Antibody Fv variants against a Streptomycetaceae acyl carrier protein

The target was an acyl carrier protein from Streptomycetaceae: MTETRNEVTRPSMTREEIVRALSDIVRDVTDLPSERIDENKAFVADLELDSLRMVQIVVAAEDRFGVTISEEKAWELRTVADAVTWIQDALEPAATHPEHRSRTAGPATSPATGDDR

The starting antibody Fv, numbered sequentially along each chain, was: VH: QVQLVQSGAEVKKPGSSVKVSCKASGYTFTRYGTHWVRQAPGQGLEWMGIINVGYGTLYYNQRFKGRVTITADESTSTAYMELSSLRSEDTAVYYCARSRLLRLALGYWGQGTLVTVSS VL: DIVMTQTPLSLSVTPGQPASISCRSSQSVLMSPNNYMLHWYLQKPGQSPQLLIYKASNYYSGVPDRFSGSGSGTDFTLKISRVEAEDVGVYYCMQMVQWPFTFGQGTKLEIK

All structures and binding effects here were computed, and would need confirming by experiment.

Trial 1. We began with two light-chain mutations, M37D in CDR-L1 and V97W in CDR-L3. M37 had only grazed target V55, and V97 had brushed target L52 and Q56. One would have expected this variant to bind far more weakly than its parent sequence, the starting design. No reliable bound arrangement emerged. A charge beside a hydrophobic helix surface or an oversized ring could each have been responsible, and neither mutation was kept.

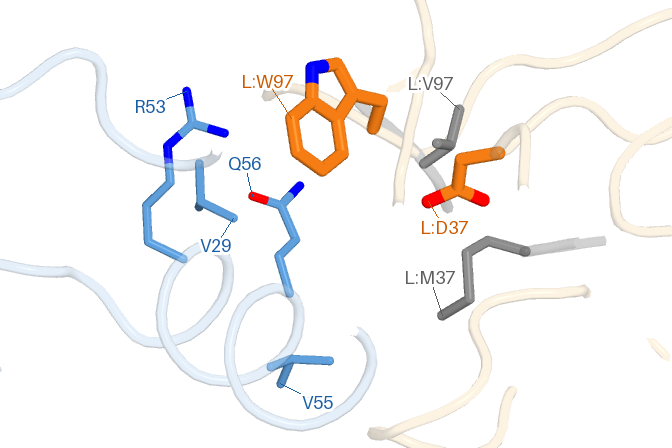
Light-chain V97W and M37D are shown with target V29, R53, V55 and Q56, with old side chains in gray, new ones in orange and target residues in blue. Here and below, any dashes link polar atoms that lie close in one sampled model; a bond that most other predictions lack is treated as absent in the text.

Trial 2. Next came heavy-chain Y32F in CDR-H1 and L102I in CDR-H3. Y32 had lightly touched target E71, E72 and D116, while L102 had rested against target V58, S70 and E71, its backbone hydrogen-bonded to E71. The pair was a large loss for predicted binding and was dropped. Again the complex could not be modelled with confidence. Isoleucine's branch near the backbone may have disturbed that bond, though losing the tyrosine hydroxyl beside acidic residues could also have mattered.

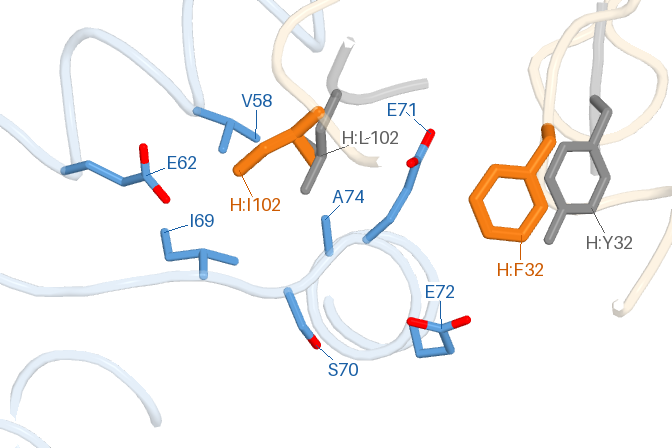
Heavy-chain L102I and Y32F are shown with target residues including V58, S70, E71 and E72.

Trial 3. This trial combined heavy-chain A105I in CDR-H3 with light-chain P33G in CDR-L1. The alanine had made no consistent target contact, and the proline had leaned on target D63. Put simply, the pair was predicted to make this binder stick more tightly, and both mutations entered the parent sequence. The isoleucine reached target D116, the glycine only skimmed D63, and heavy-chain L101 lost its packing against target S51 and V55. Added bulk in one loop or added flexibility in the other might have helped, but their effects were not separated.

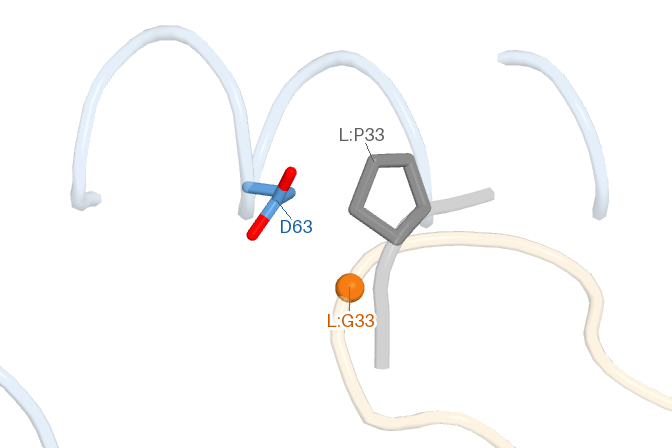
Light-chain P33G is shown with target D63.

Trial 4. Heavy-chain T30A shortened a CDR-H1 residue that had made only glancing contact with target W75. The binder bearing T30A was predicted to stick about as well as the parent sequence, which was retained. Alanine brushed W75 just as lightly, suggesting that threonine's hydroxyl and methyl groups had contributed little.

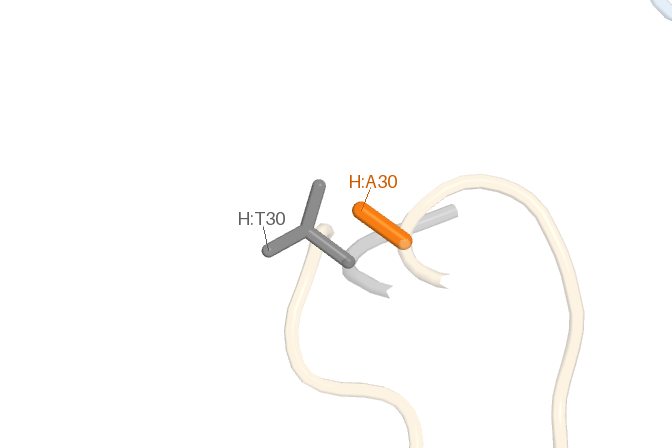
Heavy-chain T30A is shown, with no target residue near enough to draw.

Trial 5. Light-chain M31I changed a CDR-L1 methionine that had lain along a target helix, against V55, Q56 and V59. When placed in the parent sequence, it left computed binding about where it was, and it was not adopted. Isoleucine kept Q56 and V59 but gave up V55. Light-chain V97 gained a backbone hydrogen bond to target Q56, while light-chain S32 lost its packing against target V59, so the changes plausibly cancelled.

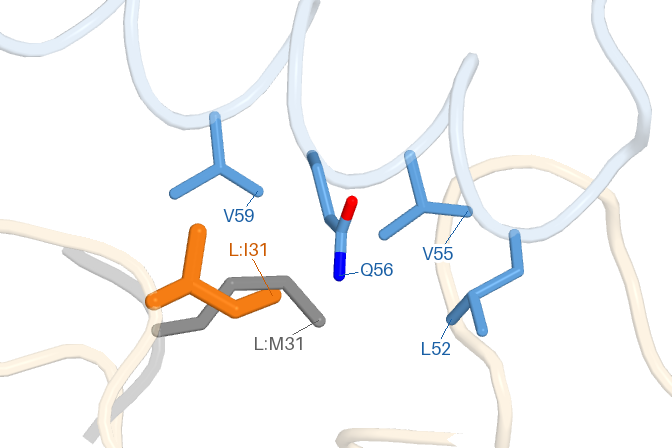
Light-chain M31I is shown with target L52, V55, Q56 and V59.

Trial 6. Here two aromatic residues changed together, through heavy-chain Y55L in CDR-H2 and light-chain W99S in CDR-L3. The tyrosine had contacted target V44, S51, M54 and W75, and the tryptophan had covered target L52. One would have expected much weaker binding than with the parent sequence, which stayed in place. Leucine retained S51 and W75, but serine scarcely reached L52. Elsewhere, heavy-chain Y59 gained packing and a hydrogen bond with target D50, and heavy-chain R103 formed a salt bridge with target E62. Those additions apparently could not make up for lost hydrophobic contact.

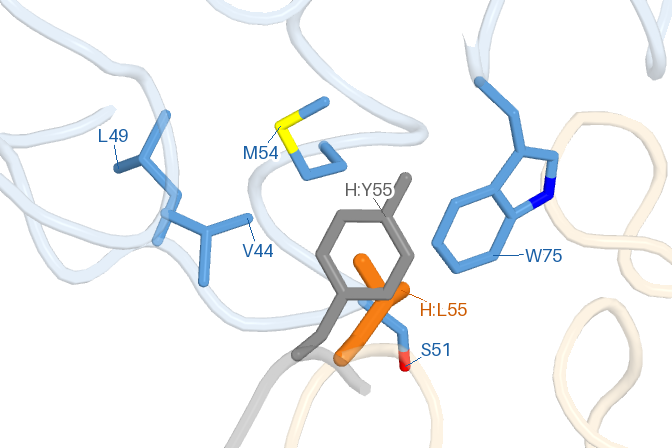
Heavy-chain Y55L is shown with target V44, L49, S51, M54 and W75.

Trial 7. Heavy-chain Y55L was then made alone, replacing the same tyrosine against target V44, S51, M54 and W75. It was a gain for predicted binding and joined the parent sequence. Leucine again met S51 and W75, and light-chain W99 gained packing against target D50. A smaller aliphatic side chain may have fitted this largely nonpolar patch more comfortably. The comparison also pointed to light-chain W99S as the damaging mutation in the previous trial, probably because it uncovered target L52.

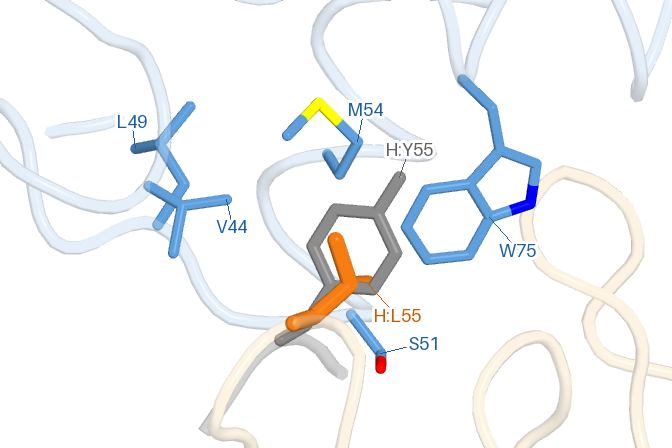
Heavy-chain Y55L appears beside target V44, L49, S51, M54 and W75.

Trial 8. The next pair was heavy-chain G54S in CDR-H2 and R100Y in CDR-H3. The glycine had grazed target W75, and the arginine had both packed against target E71 and formed a salt bridge with it. Put simply, the pair left this binder sticking much as before in the predictions, and neither mutation was carried forward. Serine settled against W75, and tyrosine against target E71 and D115, without the salt bridge. Among other shifts, light-chain S32 and G33 gained hydrogen bonds to target D63, while heavy-chain R103 and light-chain W99 lost theirs to target E71 and D50, respectively. These exchanges may have balanced out.

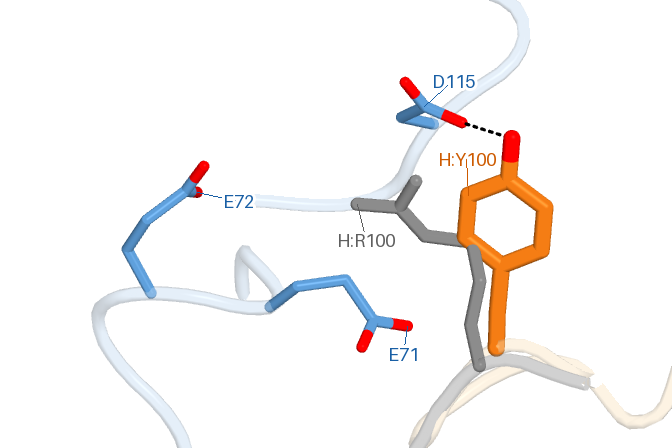
Heavy-chain R100Y is shown with target E71, E72 and D115.

Trial 9. Heavy-chain N52I replaced a polar CDR-H2 residue that had only just reached target S51. The binder bearing N52I was predicted to stick better than the parent sequence and took its place. Isoleucine made light contact with target S51 and W75. Meanwhile, heavy-chain T57 lost packing against target D50 and a hydrogen bond to S51, and heavy-chain L101 lost packing against target A74. A nonpolar residue may have suited the surroundings of W75, but the contacts did not explain the gain.

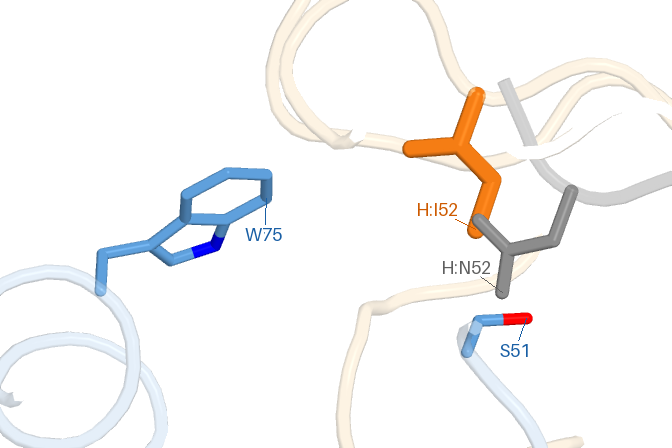
Heavy-chain N52I is shown with target S51 and W75.

Trial 10. Light-chain S61D introduced a negative charge in CDR-L2, where serine had made no lasting target contact. When placed in the parent sequence, it left predicted binding essentially unchanged, and it was set aside. Aspartate met G114 in the target's C-terminal tail, a contact probably too peripheral to matter.

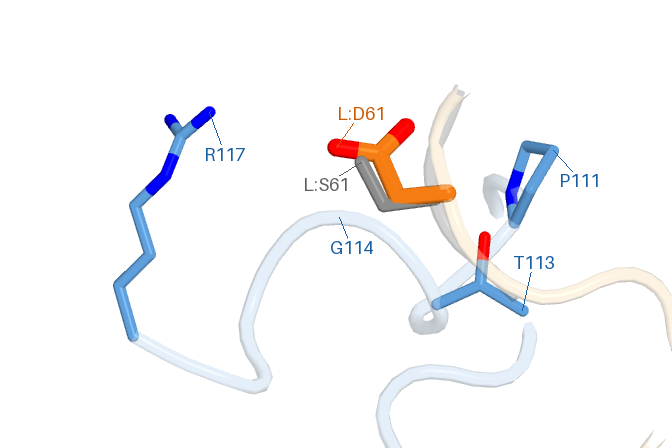
Light-chain S61D is shown with target P111, T113, G114 and R117.

Trial 11. Heavy-chain L102K changed the CDR-H3 leucine that by then lay against target V58, E71 and A74, with a backbone hydrogen bond to E71. One would have expected this variant to bind about as tightly as the parent sequence, so leucine stayed. Lysine preserved that bond and the V58 and E71 packing, and added a salt bridge to target E62 and a hydrogen bond to the backbone of target I69. Heavy-chain L101 took over A74. Lysine's hydrocarbon stem seemed to stand in for leucine, while its polar contacts perhaps only repaid the cost of drawing a charge out of water.

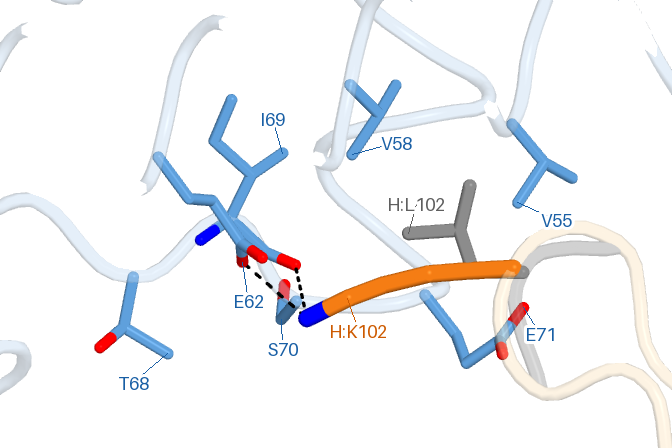
Heavy-chain L102K is shown with target residues including V58, E62, I69 and E71.

Trial 12. Light-chain N35Y enlarged a CDR-L1 residue that had rested on target V59. The mutation was roughly neutral for predicted binding and was not kept. Tyrosine held V59 and hydrogen-bonded to target E62, while heavy-chain R103 gained a hydrogen bond to the backbone of target D115. Such bonds may have offered little advantage over bonds to water.

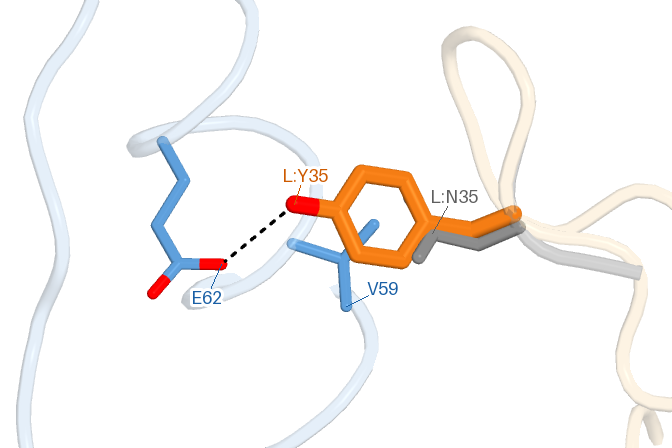
Light-chain N35Y is shown with target V59 and E62.

Trial 13. Heavy-chain L55I revisited the CDR-H2 leucine, which in the current parent sequence touched target V44, S51 and W75. Put simply, the binder was expected to stick about as before, and leucine remained. Isoleucine contacted the same residues, suggesting that this patch accepted a medium-sized aliphatic side chain with either branching pattern.

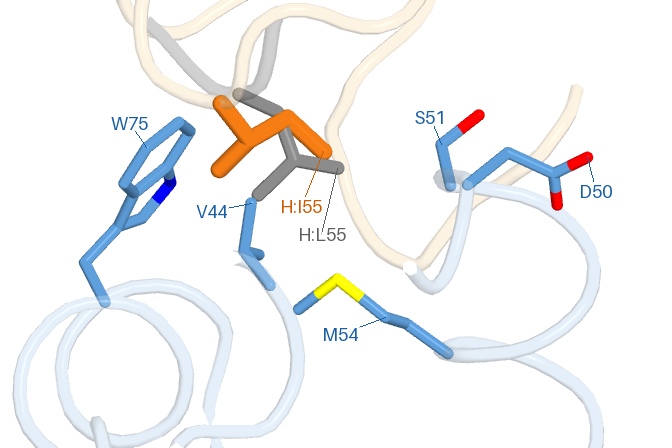
Heavy-chain L55I is shown with target V44, D50, S51, M54 and W75.

Trial 14. Heavy-chain R100N shortened the CDR-H3 arginine that now spanned target E71 and D116 and hydrogen-bonded to the backbone of target D115. The binder bearing R100N was predicted to stick worse than the parent sequence and was discarded. Asparagine hardly reached E71 and D115, and the binder shifted on the target. Heavy-chain L102 and R103 gained contacts around target I69 and E62, but heavy-chain T57 and R98 and light-chain Y60 lost hydrogen bonds to target S51, R117 and D116, respectively. Since tyrosine had been tolerated here, albeit alongside another mutation, reach may have mattered more than charge.

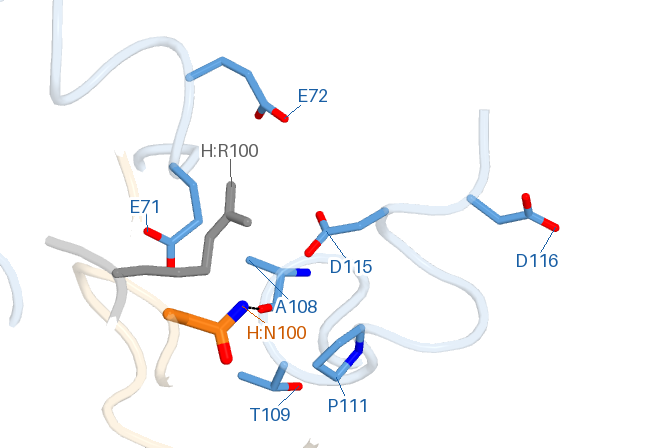
Heavy-chain R100N is shown with target residues including E71, E72, D115 and D116.

Trial 15. Light-chain M96L altered a CDR-L3 methionine that had only brushed target L52. When placed in the parent sequence, it shifted predicted binding sharply for the worse, and it was rejected. Leucine still brushed L52, but hydrogen bonds from heavy-chain T57 to target S51 and from light-chain Y60 to target D116 disappeared, as did light-chain W99's packing against target D50. New polar contacts formed with target E62, D63 and I69. The residue's own contacts did not explain the loss; methionine may have supported the neighbouring loops in a way that branched leucine could not.

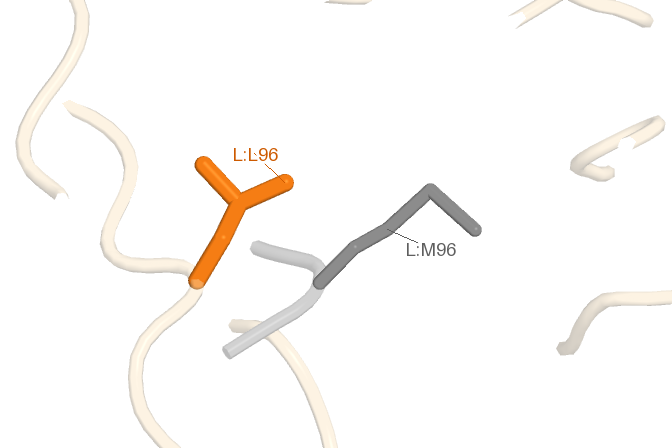
Light-chain M96L is shown, with no target residue close enough to include.

The best design overall came from trial 9 and carried heavy-chain N52I, Y55L and A105I with light-chain P33G. It had a confidently modelled interface and was predicted to bind far better than the start. Its sequence was: VH: QVQLVQSGAEVKKPGSSVKVSCKASGYTFTRYGTHWVRQAPGQGLEWMGIIIVGLGTLYYNQRFKGRVTITADESTSTAYMELSSLRSEDTAVYYCARSRLLRLILGYWGQGTLVTVSS VL: DIVMTQTPLSLSVTPGQPASISCRSSQSVLMSGNNYMLHWYLQKPGQSPQLLIYKASNYYSGVPDRFSGSGSGTDFTLKISRVEAEDVGVYYCMQMVQWPFTFGQGTKLEIK

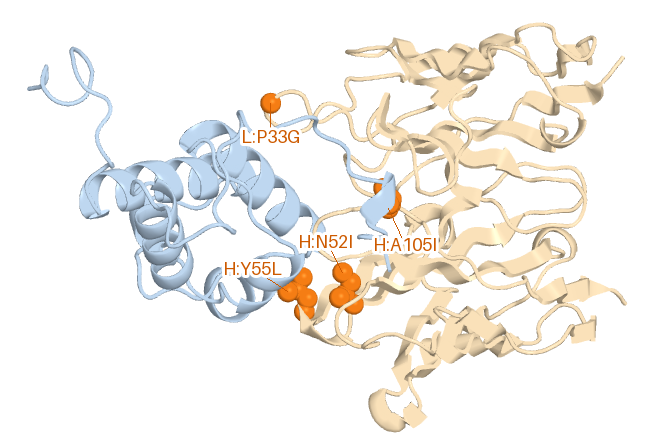
The whole final complex is shown with the target in pale blue, the binder in pale orange and side chains that differ from the start as orange spheres.

So what did this target want from a binder? The predictions favored nonpolar cover for its helices. That meant light-chain W99 and F101 over target L52, methionine or isoleucine at light-chain 31 against target Q56 and V59, and leucine or isoleucine at heavy-chain 55 against target V44, S51 and W75. Isoleucine was preferred to asparagine at nearby heavy-chain 52, and heavy-chain I105 and light-chain G33 were favored as a pair.

Around target E71 and the acidic tail, the predictions favored a long side chain at heavy-chain 100, and leucine or lysine at heavy-chain 102 with its backbone bond to E71 intact. Heavy-chain R98, R103 and Y108 and light-chain Y60 also held the tail in the model, although none was mutated.

The predictions argued against shrinking light-chain W99 or heavy-chain R100, and against leucine in place of light-chain M96. They also disfavored light-chain M37D with V97W and heavy-chain Y32F with L102I, each tested only as a pair. Extra polar contacts to target E62 or D63 brought no clear predicted gain, and did not make up for disturbing the established interface.